Interviewer: The target is cysteine dioxygenase from leotiomyceta: MPFIENQTTTAEPIVPVDVKGKDAFHKLVDDLSAVLGPSSGLDSDDVDPMDIQKLMEGYVSNHEEWQRYALADESRAYTRNLVDEGNGKSNLLVLVWNPGKSSPIHDHANAHCVMKILHGSLKEHRYDWPEQDKINNGEACPLTVTKETILRENEVAYMSDKLGLHKISNPDPNDFAISLHLYTPPNAAHFGCSLFDEKTGKSHHIKQCTFFSNRGLKL

The starting minibinder is: QRRMTKIEFSMQLYIQVYERKREKRRERGEDVEDGEADFLAMFGEEKLRKRFSAAELEQALALLRAAQ

In silico complex, binder last:
Amino acid sequence: MPFIENQTTTAEPIVPVDVKGKDAFHKLVDDLSAVLGPSSGLDSDDVDPMDIQKLMEGYVSNHEEWQRYALADESRAYTRNLVDEGNGKSNLLVLVWNPGKSSPIHDHANAHCVMKILHGSLKEHRYDWPEQDKINNGEACPLTVTKETILRENEVAYMSDKLGLHKISNPDPNDFAISLHLYTPPNAAHFGCSLFDEKTGKSHHIKQCTFFSNRGLKL
Amino acid sequence: QRRMTKIEFSMQLYIQVYERKREKRRERGEDVEDGEADFLAMFGEEKLRKRFSAAELEQALALLRAAQ
């Protein structure tokens, strides 16, 4: 099953402008953008991922509020649907996971990742980084699961390269799962991230994580 | 005013995927004569029945008929 890549657009999509009152989801979008500081690296004092987690935890998922972003596609494990860019400081995405599908094991491109479950459940497997010196010398470093977590609707998890690697799976073979992700800074979209082979620990870099849609408009 | 249930929302996702695929077929000039059979084949009728009641699945099929 192919991972989605190499779909880009240079044109800004036209978002329908008739959003009269803001519902709780779109208030969350504004609040997430407002809490971001001018710098967002993992060692930056300008971003406290706990503030992001608290905002996400305070939102009670209502699919009527975000369903316009939930575009599914059967040809890939999941779709990445852009909701907001935090005035250039982040990417806020809705991911729609097909039944029973998983991401690769991946890093986070030196960015904070806060993930909330909007619908269904997701399973997270965590891994330590492989021993890079051994990989550079051609030795296999099989990755082993260090932690397994099932995240249910409205639960929030934090991830960054300081915590290791992870794989996300939709454990339900019969229904979609949907998650909200904030990445700051938006390095995966701009510079890509690395995918890891479980048996060898070897990685391969993808140059750009592309979007399936932008603000509800399929690309 | 009735909120859509989570089950109804899940069904809408299946319909969304099917309708997009059907539109792409039409753009290529490929007719879809039996949308209900096509929908069931795409996702697997047995899998759909594990997720949805008979009444819920019939509602989805009725929506597909109306959209022809």

All structures and binding effects here are inferred by computation, not measured.

What happens with Ser10Asp and Met42Phe in the binder?

Designer: The pair is a predicted loss. Ser10 hydrogen-bonds to the target's His119 and Asp175; aspartate keeps the histidine bond but brings its negative charge close to Asp175. Position 42 loses a marginal contact with target Glu74. Repulsion is a plausible cause, though neither substitution is isolated.

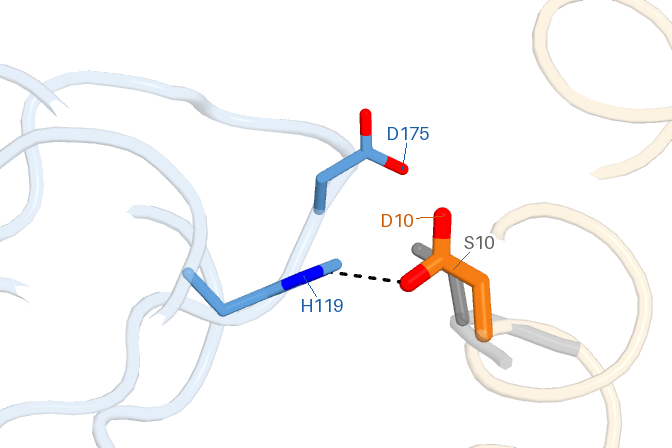
Ser10Asp, with the old side chain gray, the new one orange, and target His119 and Asp175 blue. Throughout, dashed lines are the polar contacts of just the one model drawn; a bond that most other predictions lack is treated as absent in the text.

Interviewer: What about Leu61Phe on the starting design?

Designer: It is predicted to be neutral, so the starting design stays. Neither side chain, in helix 4, holds a target contact, although binder Lys21 now rests against target Glu74.

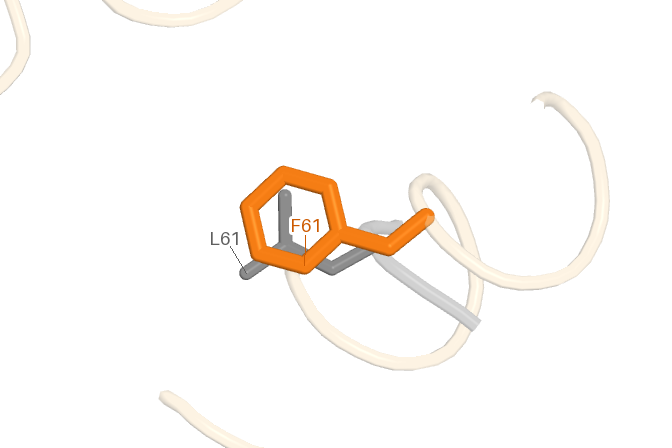
Leu61Phe, with no target residue near enough to draw.

Interviewer: And Val17Lys?

Designer: That is a large predicted loss. Val17, in helix 1, nestles against the target's Ala72 and Glu74, whereas the mutant cannot be placed reliably. A long, charged side chain may fit poorly here despite the nearby acid.

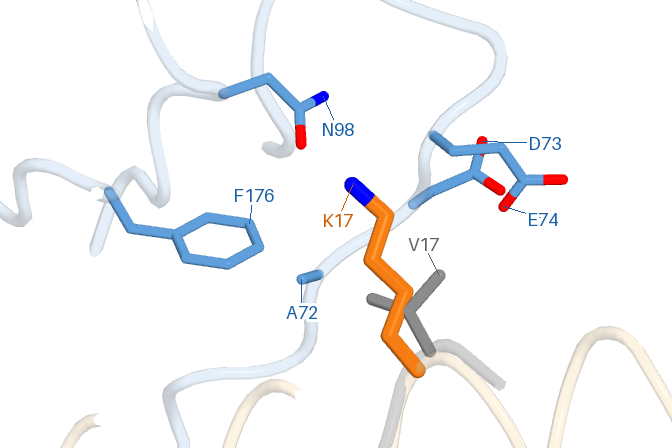
Val17Lys laid onto the earlier pose, near target Ala72, Glu74 and Phe176.

Interviewer: How do Phe9Gln and Leu13Trp fare together?

Designer: They are computed to be strongly unfavorable. In helix 1, Phe9 lies against the target's His63, Trp66, Gln67, His119 and Ile178, and Leu13 against its Phe176. No dependable arrangement emerges for the mutant; added polarity at 9, bulk at 13, or both could be responsible.

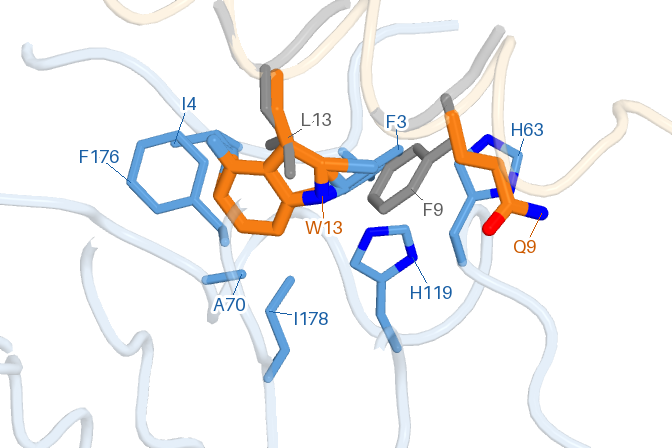
Phe9Gln and Leu13Trp, with target residues including His63, His119 and Phe176.

Interviewer: What does Met4Ile do?

Designer: It makes no appreciable predicted difference and is dropped. Either loop residue touches target His63 and hydrogen-bonds through its own backbone to target His63 and Glu64, which may explain the tolerance.

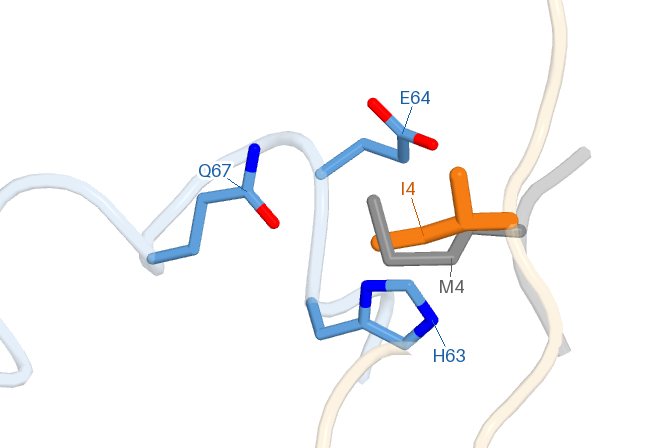
Met4Ile beside target His63, Glu64 and Gln67.

Interviewer: And Phe9Leu with Arg22Lys?

Designer: This mutant is a predicted gain and becomes the best design so far. Leucine still meets the target's His63, Trp66 and His119, giving up Gln67 and Ile178. Position 22, also in helix 1, has no lasting target contact either way. Binder Val17 and Lys21 pick up target Phe176 and Glu74, respectively, while binder Gln16 loses its hydrogen bond to target Ala70. A smaller hydrophobe may let the helix settle differently, but the credit belongs to the pair.

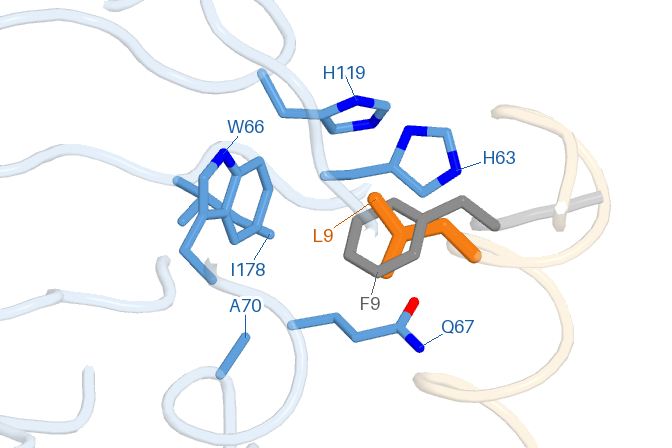
Phe9Leu among target residues including His63, Trp66 and His119.

Interviewer: Building on that, what about Lys6Gly?

Designer: It is predicted to be deleterious. The salt bridge from helix 1 to target Glu153 disappears, and glycine only grazes target His63 and His119. New contacts elsewhere, including a salt bridge from binder Lys21 to target Glu74, apparently do not compensate.

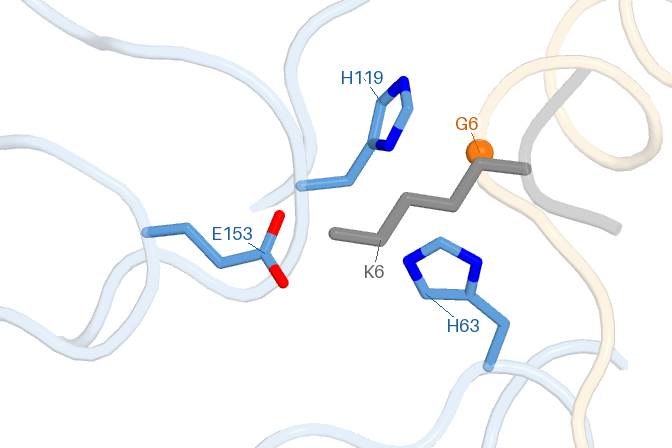
Lys6Gly with target His63, His119 and Glu153.

Interviewer: How does Lys47Ser compare?

Designer: It is computed to be unfavorable. Lysine, in helix 3, only brushes the target's Pro173 and Asn174, while serine hydrogen-bonds to Asn174. The contacts do not explain this result.

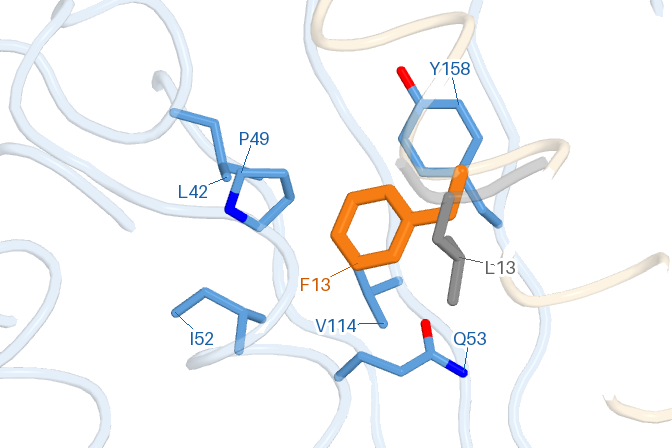
Lys47Ser beside target Pro173 and Asn174.

Interviewer: What happens with Leu13Phe?

Designer: A large loss is predicted. The binder adopts a different pose, with residue 13 leaving target Phe176 for a patch including target Leu42, Ile52 and Tyr158. Perhaps the original site cannot accommodate the ring.

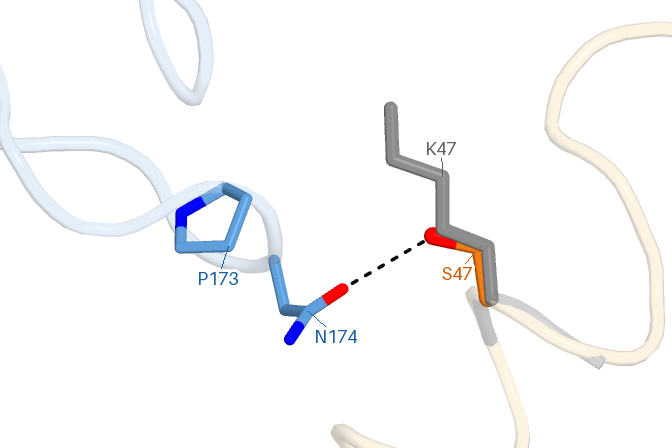
Leu13Phe, with the old binder laid onto the new pose, near target Leu42, Ile52 and Tyr158.

Interviewer: And Leu13Trp alone?

Designer: It is predicted to be strongly deleterious. Leucine's fit against target Phe176 gives way to an uncertain placement, again suggesting limited room. Tryptophan could thus account for the earlier double mutant's result, leaving Phe9Gln's own effect unknown.

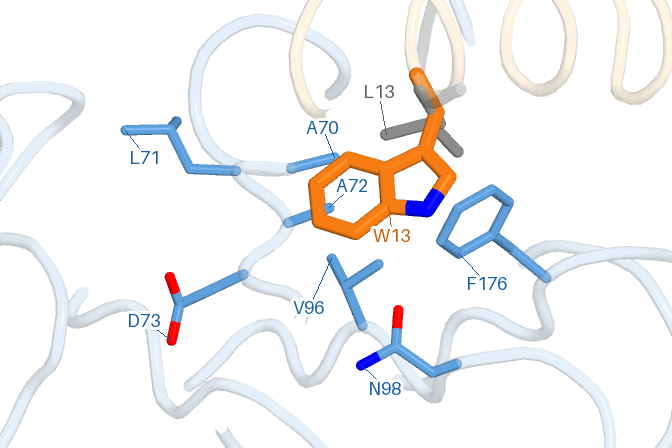
Leu13Trp laid onto the earlier pose, near target Leu71, Val96 and Phe176.

Interviewer: What about Lys21Val?

Designer: The prediction is essentially unchanged, and lysine stays. Both side chains lean on target Glu74 from helix 1, so the positive charge seems dispensable.

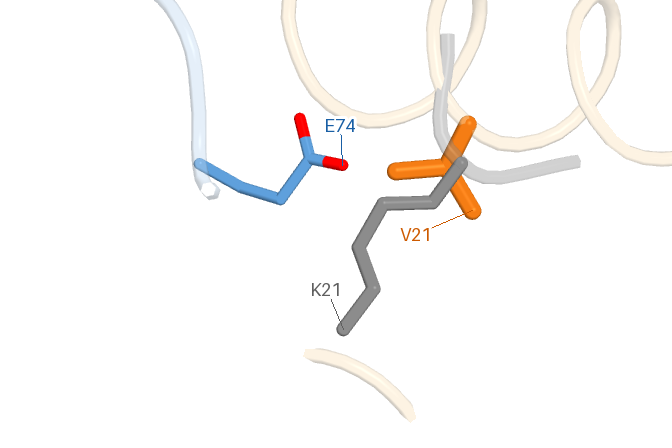
Lys21Val beside target Glu74.

Interviewer: How do Lys6Arg and Ser10Thr do?

Designer: Together they bring a predicted loss. Arginine retains the salt bridge to target Glu153 and adds contact with target His119. Threonine retains the hydrogen bond to target Asp175 and also presses against it. These contacts offer no clear cause, and either substitution could be responsible.

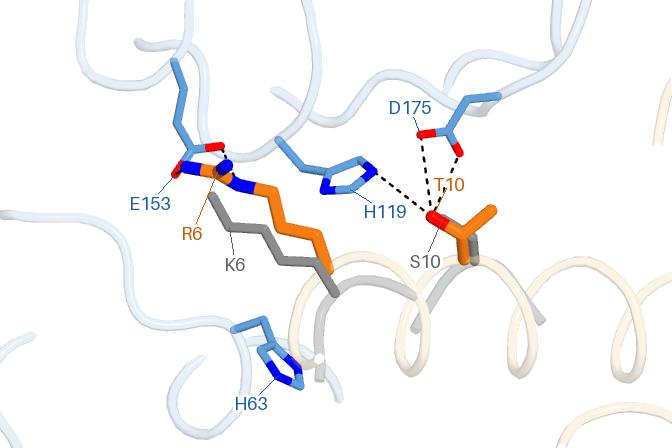
Lys6Arg and Ser10Thr with target His63, His119, Glu153 and Asp175.

Interviewer: And Tyr14Phe with Ser53Asn?

Designer: They are predicted to be beneficial, and both carry forward. Without its hydroxyl, residue 14 in helix 1 loses a hydrogen bond to the backbone of target Asn174, but its ring stays against target Phe176. Loop residue 53 has no persistent target contact before or after. The ring may matter more than the hydroxyl, although the substitutions' effects cannot be separated.

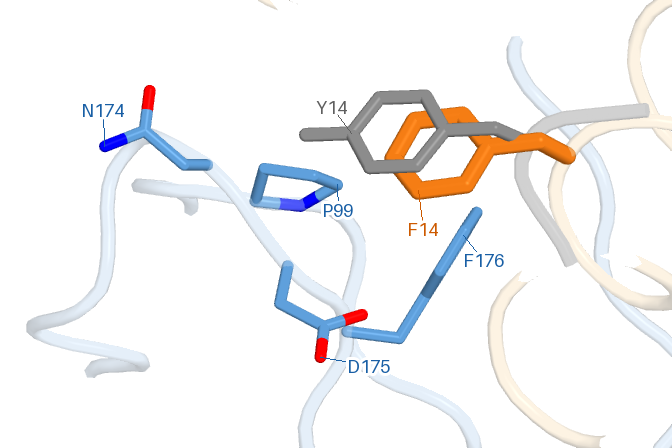
Tyr14Phe with target Pro99, Asn174, Asp175 and Phe176.

Interviewer: What does Phe14Met do from there?

Designer: It is computed to be unfavorable. Methionine scarcely reaches target Phe176, suggesting that an aromatic ring fills this spot better. The pose also shifts, rearranging the binder's backbone hydrogen bonds to target His63 and Glu64 and separating binder Lys50 from target Asn174.

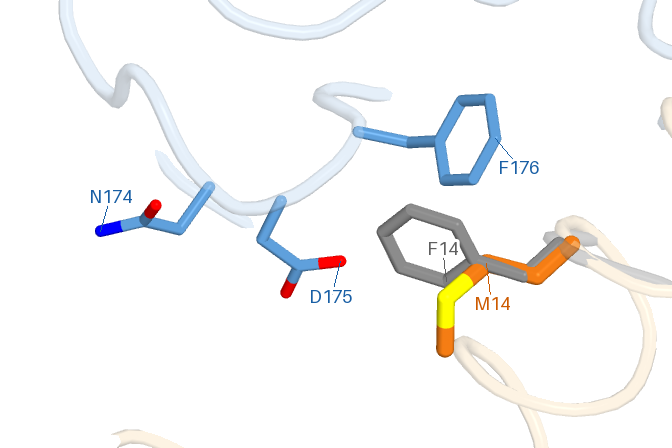
Phe14Met with target Asn174, Asp175 and Phe176.

Interviewer: What about Leu9Ile with Lys24Arg?

Designer: The combination is predicted to be neutral and is not kept. Isoleucine contacts target His63 and His119 as leucine does. In helix 1, Arg24 forms salt bridges with target Asp73 and Glu74, where lysine only skims Asp73. The pose shifts, and the added charge pairing comes with no net predicted benefit.

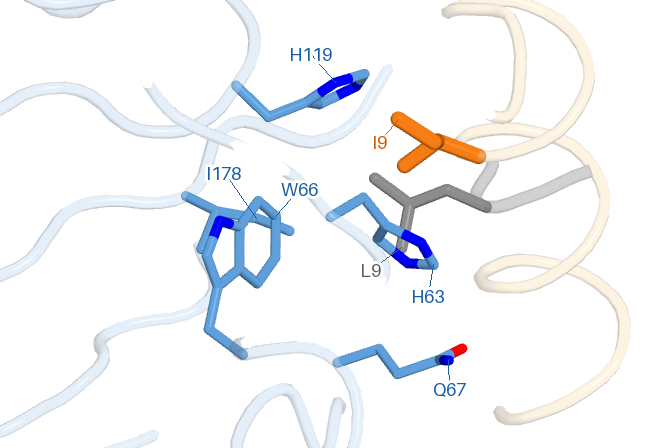
Leu9Ile among target His63, Trp66, Gln67, His119 and Ile178.

Interviewer: And Leu9Ile with Ala54Pro?

Designer: That mutant is a predicted loss. Residue 9 keeps the same partners and residue 54 stays off the interface, but the pose shifts. Binder Thr5 loses its backbone hydrogen bond to target His63, as it also does in the preceding mutant. Proline may constrain helix 4 awkwardly, though its effect is not isolated.

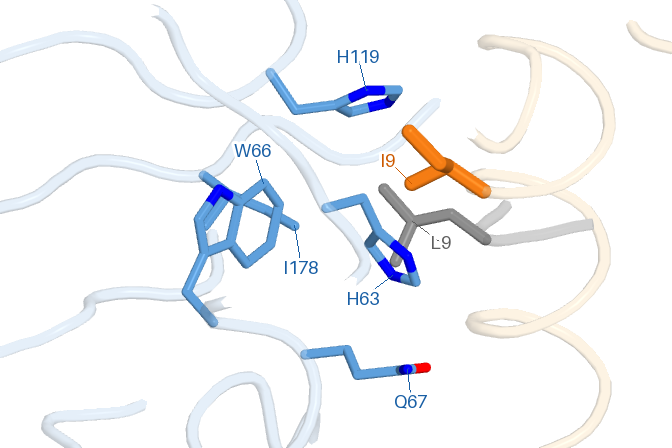
Leu9Ile with target residues including His63 and His119.

Interviewer: How does Ile7Ala fare?

Designer: It is computed to be favorable, giving the best design so far. Neither residue, in helix 1, steadily engages the target, but binder Met4 regains its packing against target His63 and its backbone hydrogen bonds to target His63 and Glu64. Trimming the side chain may help the neighboring loop settle.

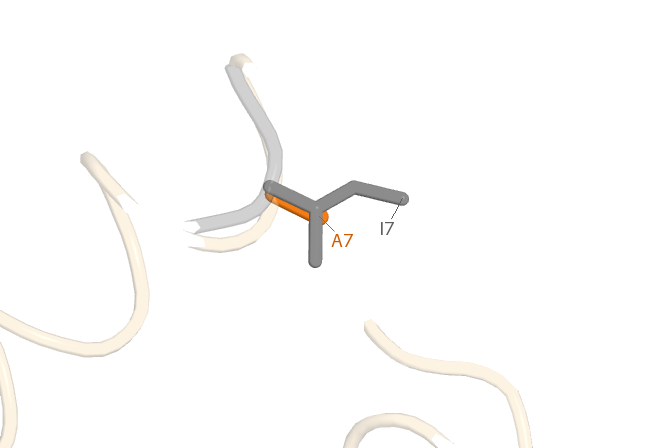
Ile7Ala, with no target residue near enough to draw.

Interviewer: And Arg51His?

Designer: It is predicted to be strongly deleterious. Histidine still lies against target Asn174 and Asp175 from helix 3, but a hydrogen bond replaces the salt bridge to Asp175, and binder Lys50 loses contact with Asn174. Being shorter and mostly uncharged, histidine probably complements that acid poorly.

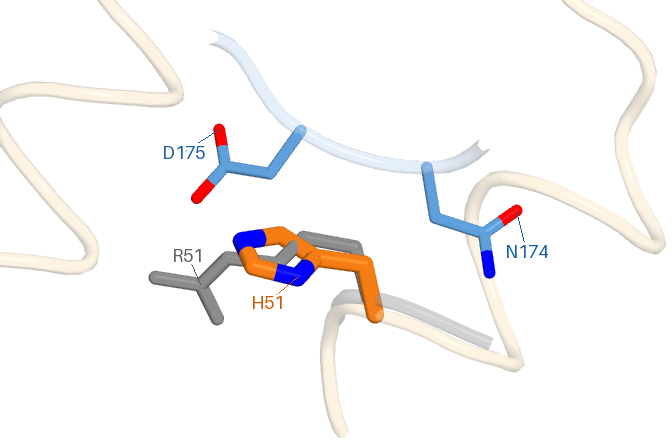
Arg51His beside target Asn174 and Asp175.

Interviewer: Which design is best overall?

Designer: The one carrying Ile7Ala, Phe9Leu, Tyr14Phe, Arg22Lys and Ser53Asn, a large predicted gain over the start with a confidently modelled interface: QRRMTKAELSMQLFIQVYERKKEKRRERGEDVEDGEADFLAMFGEEKLRKRFNAAELEQALALLRAAQ

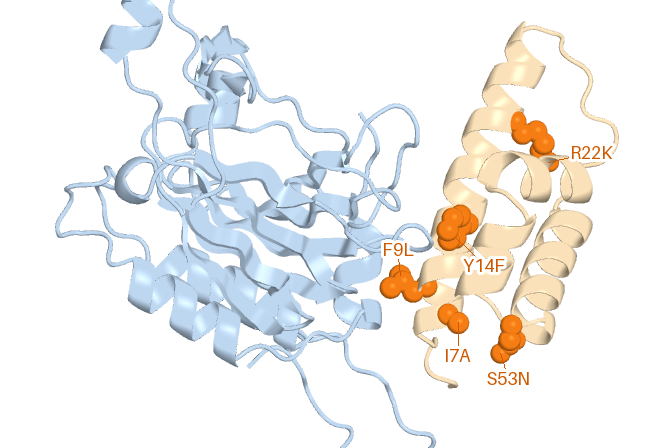
The final complex, with the target pale blue, the binder pale orange and the substituted side chains as orange spheres.

Interviewer: What does this target want from a binder?

Designer: The predictions favor a carefully sized hydrophobic face on helix 1: Leu9 against target His63 and His119, Leu13 against target Phe176, an aromatic ring at 14 against target Pro99 and Phe176, and compact Val17 against target Ala72 and Glu74.

Around that face, they favor positive Lys6 and Arg51 opposite target Glu153 and Asp175, respectively, and small, neutral Ser10 bonding to Asp175. Binder Gln16 and Arg20 hydrogen-bond to the backbone of target Ala72, though neither is varied. Alanine is preferred to isoleucine at 7, perhaps helping the backbone at 4 reach target His63 and Glu64.

They disfavor aromatic bulk at 13, methionine at 14, lysine at 17, removing the charge at 6 or 51, and possibly an acid at 10. An added hydrogen bond or salt bridge does not by itself promise a predicted gain.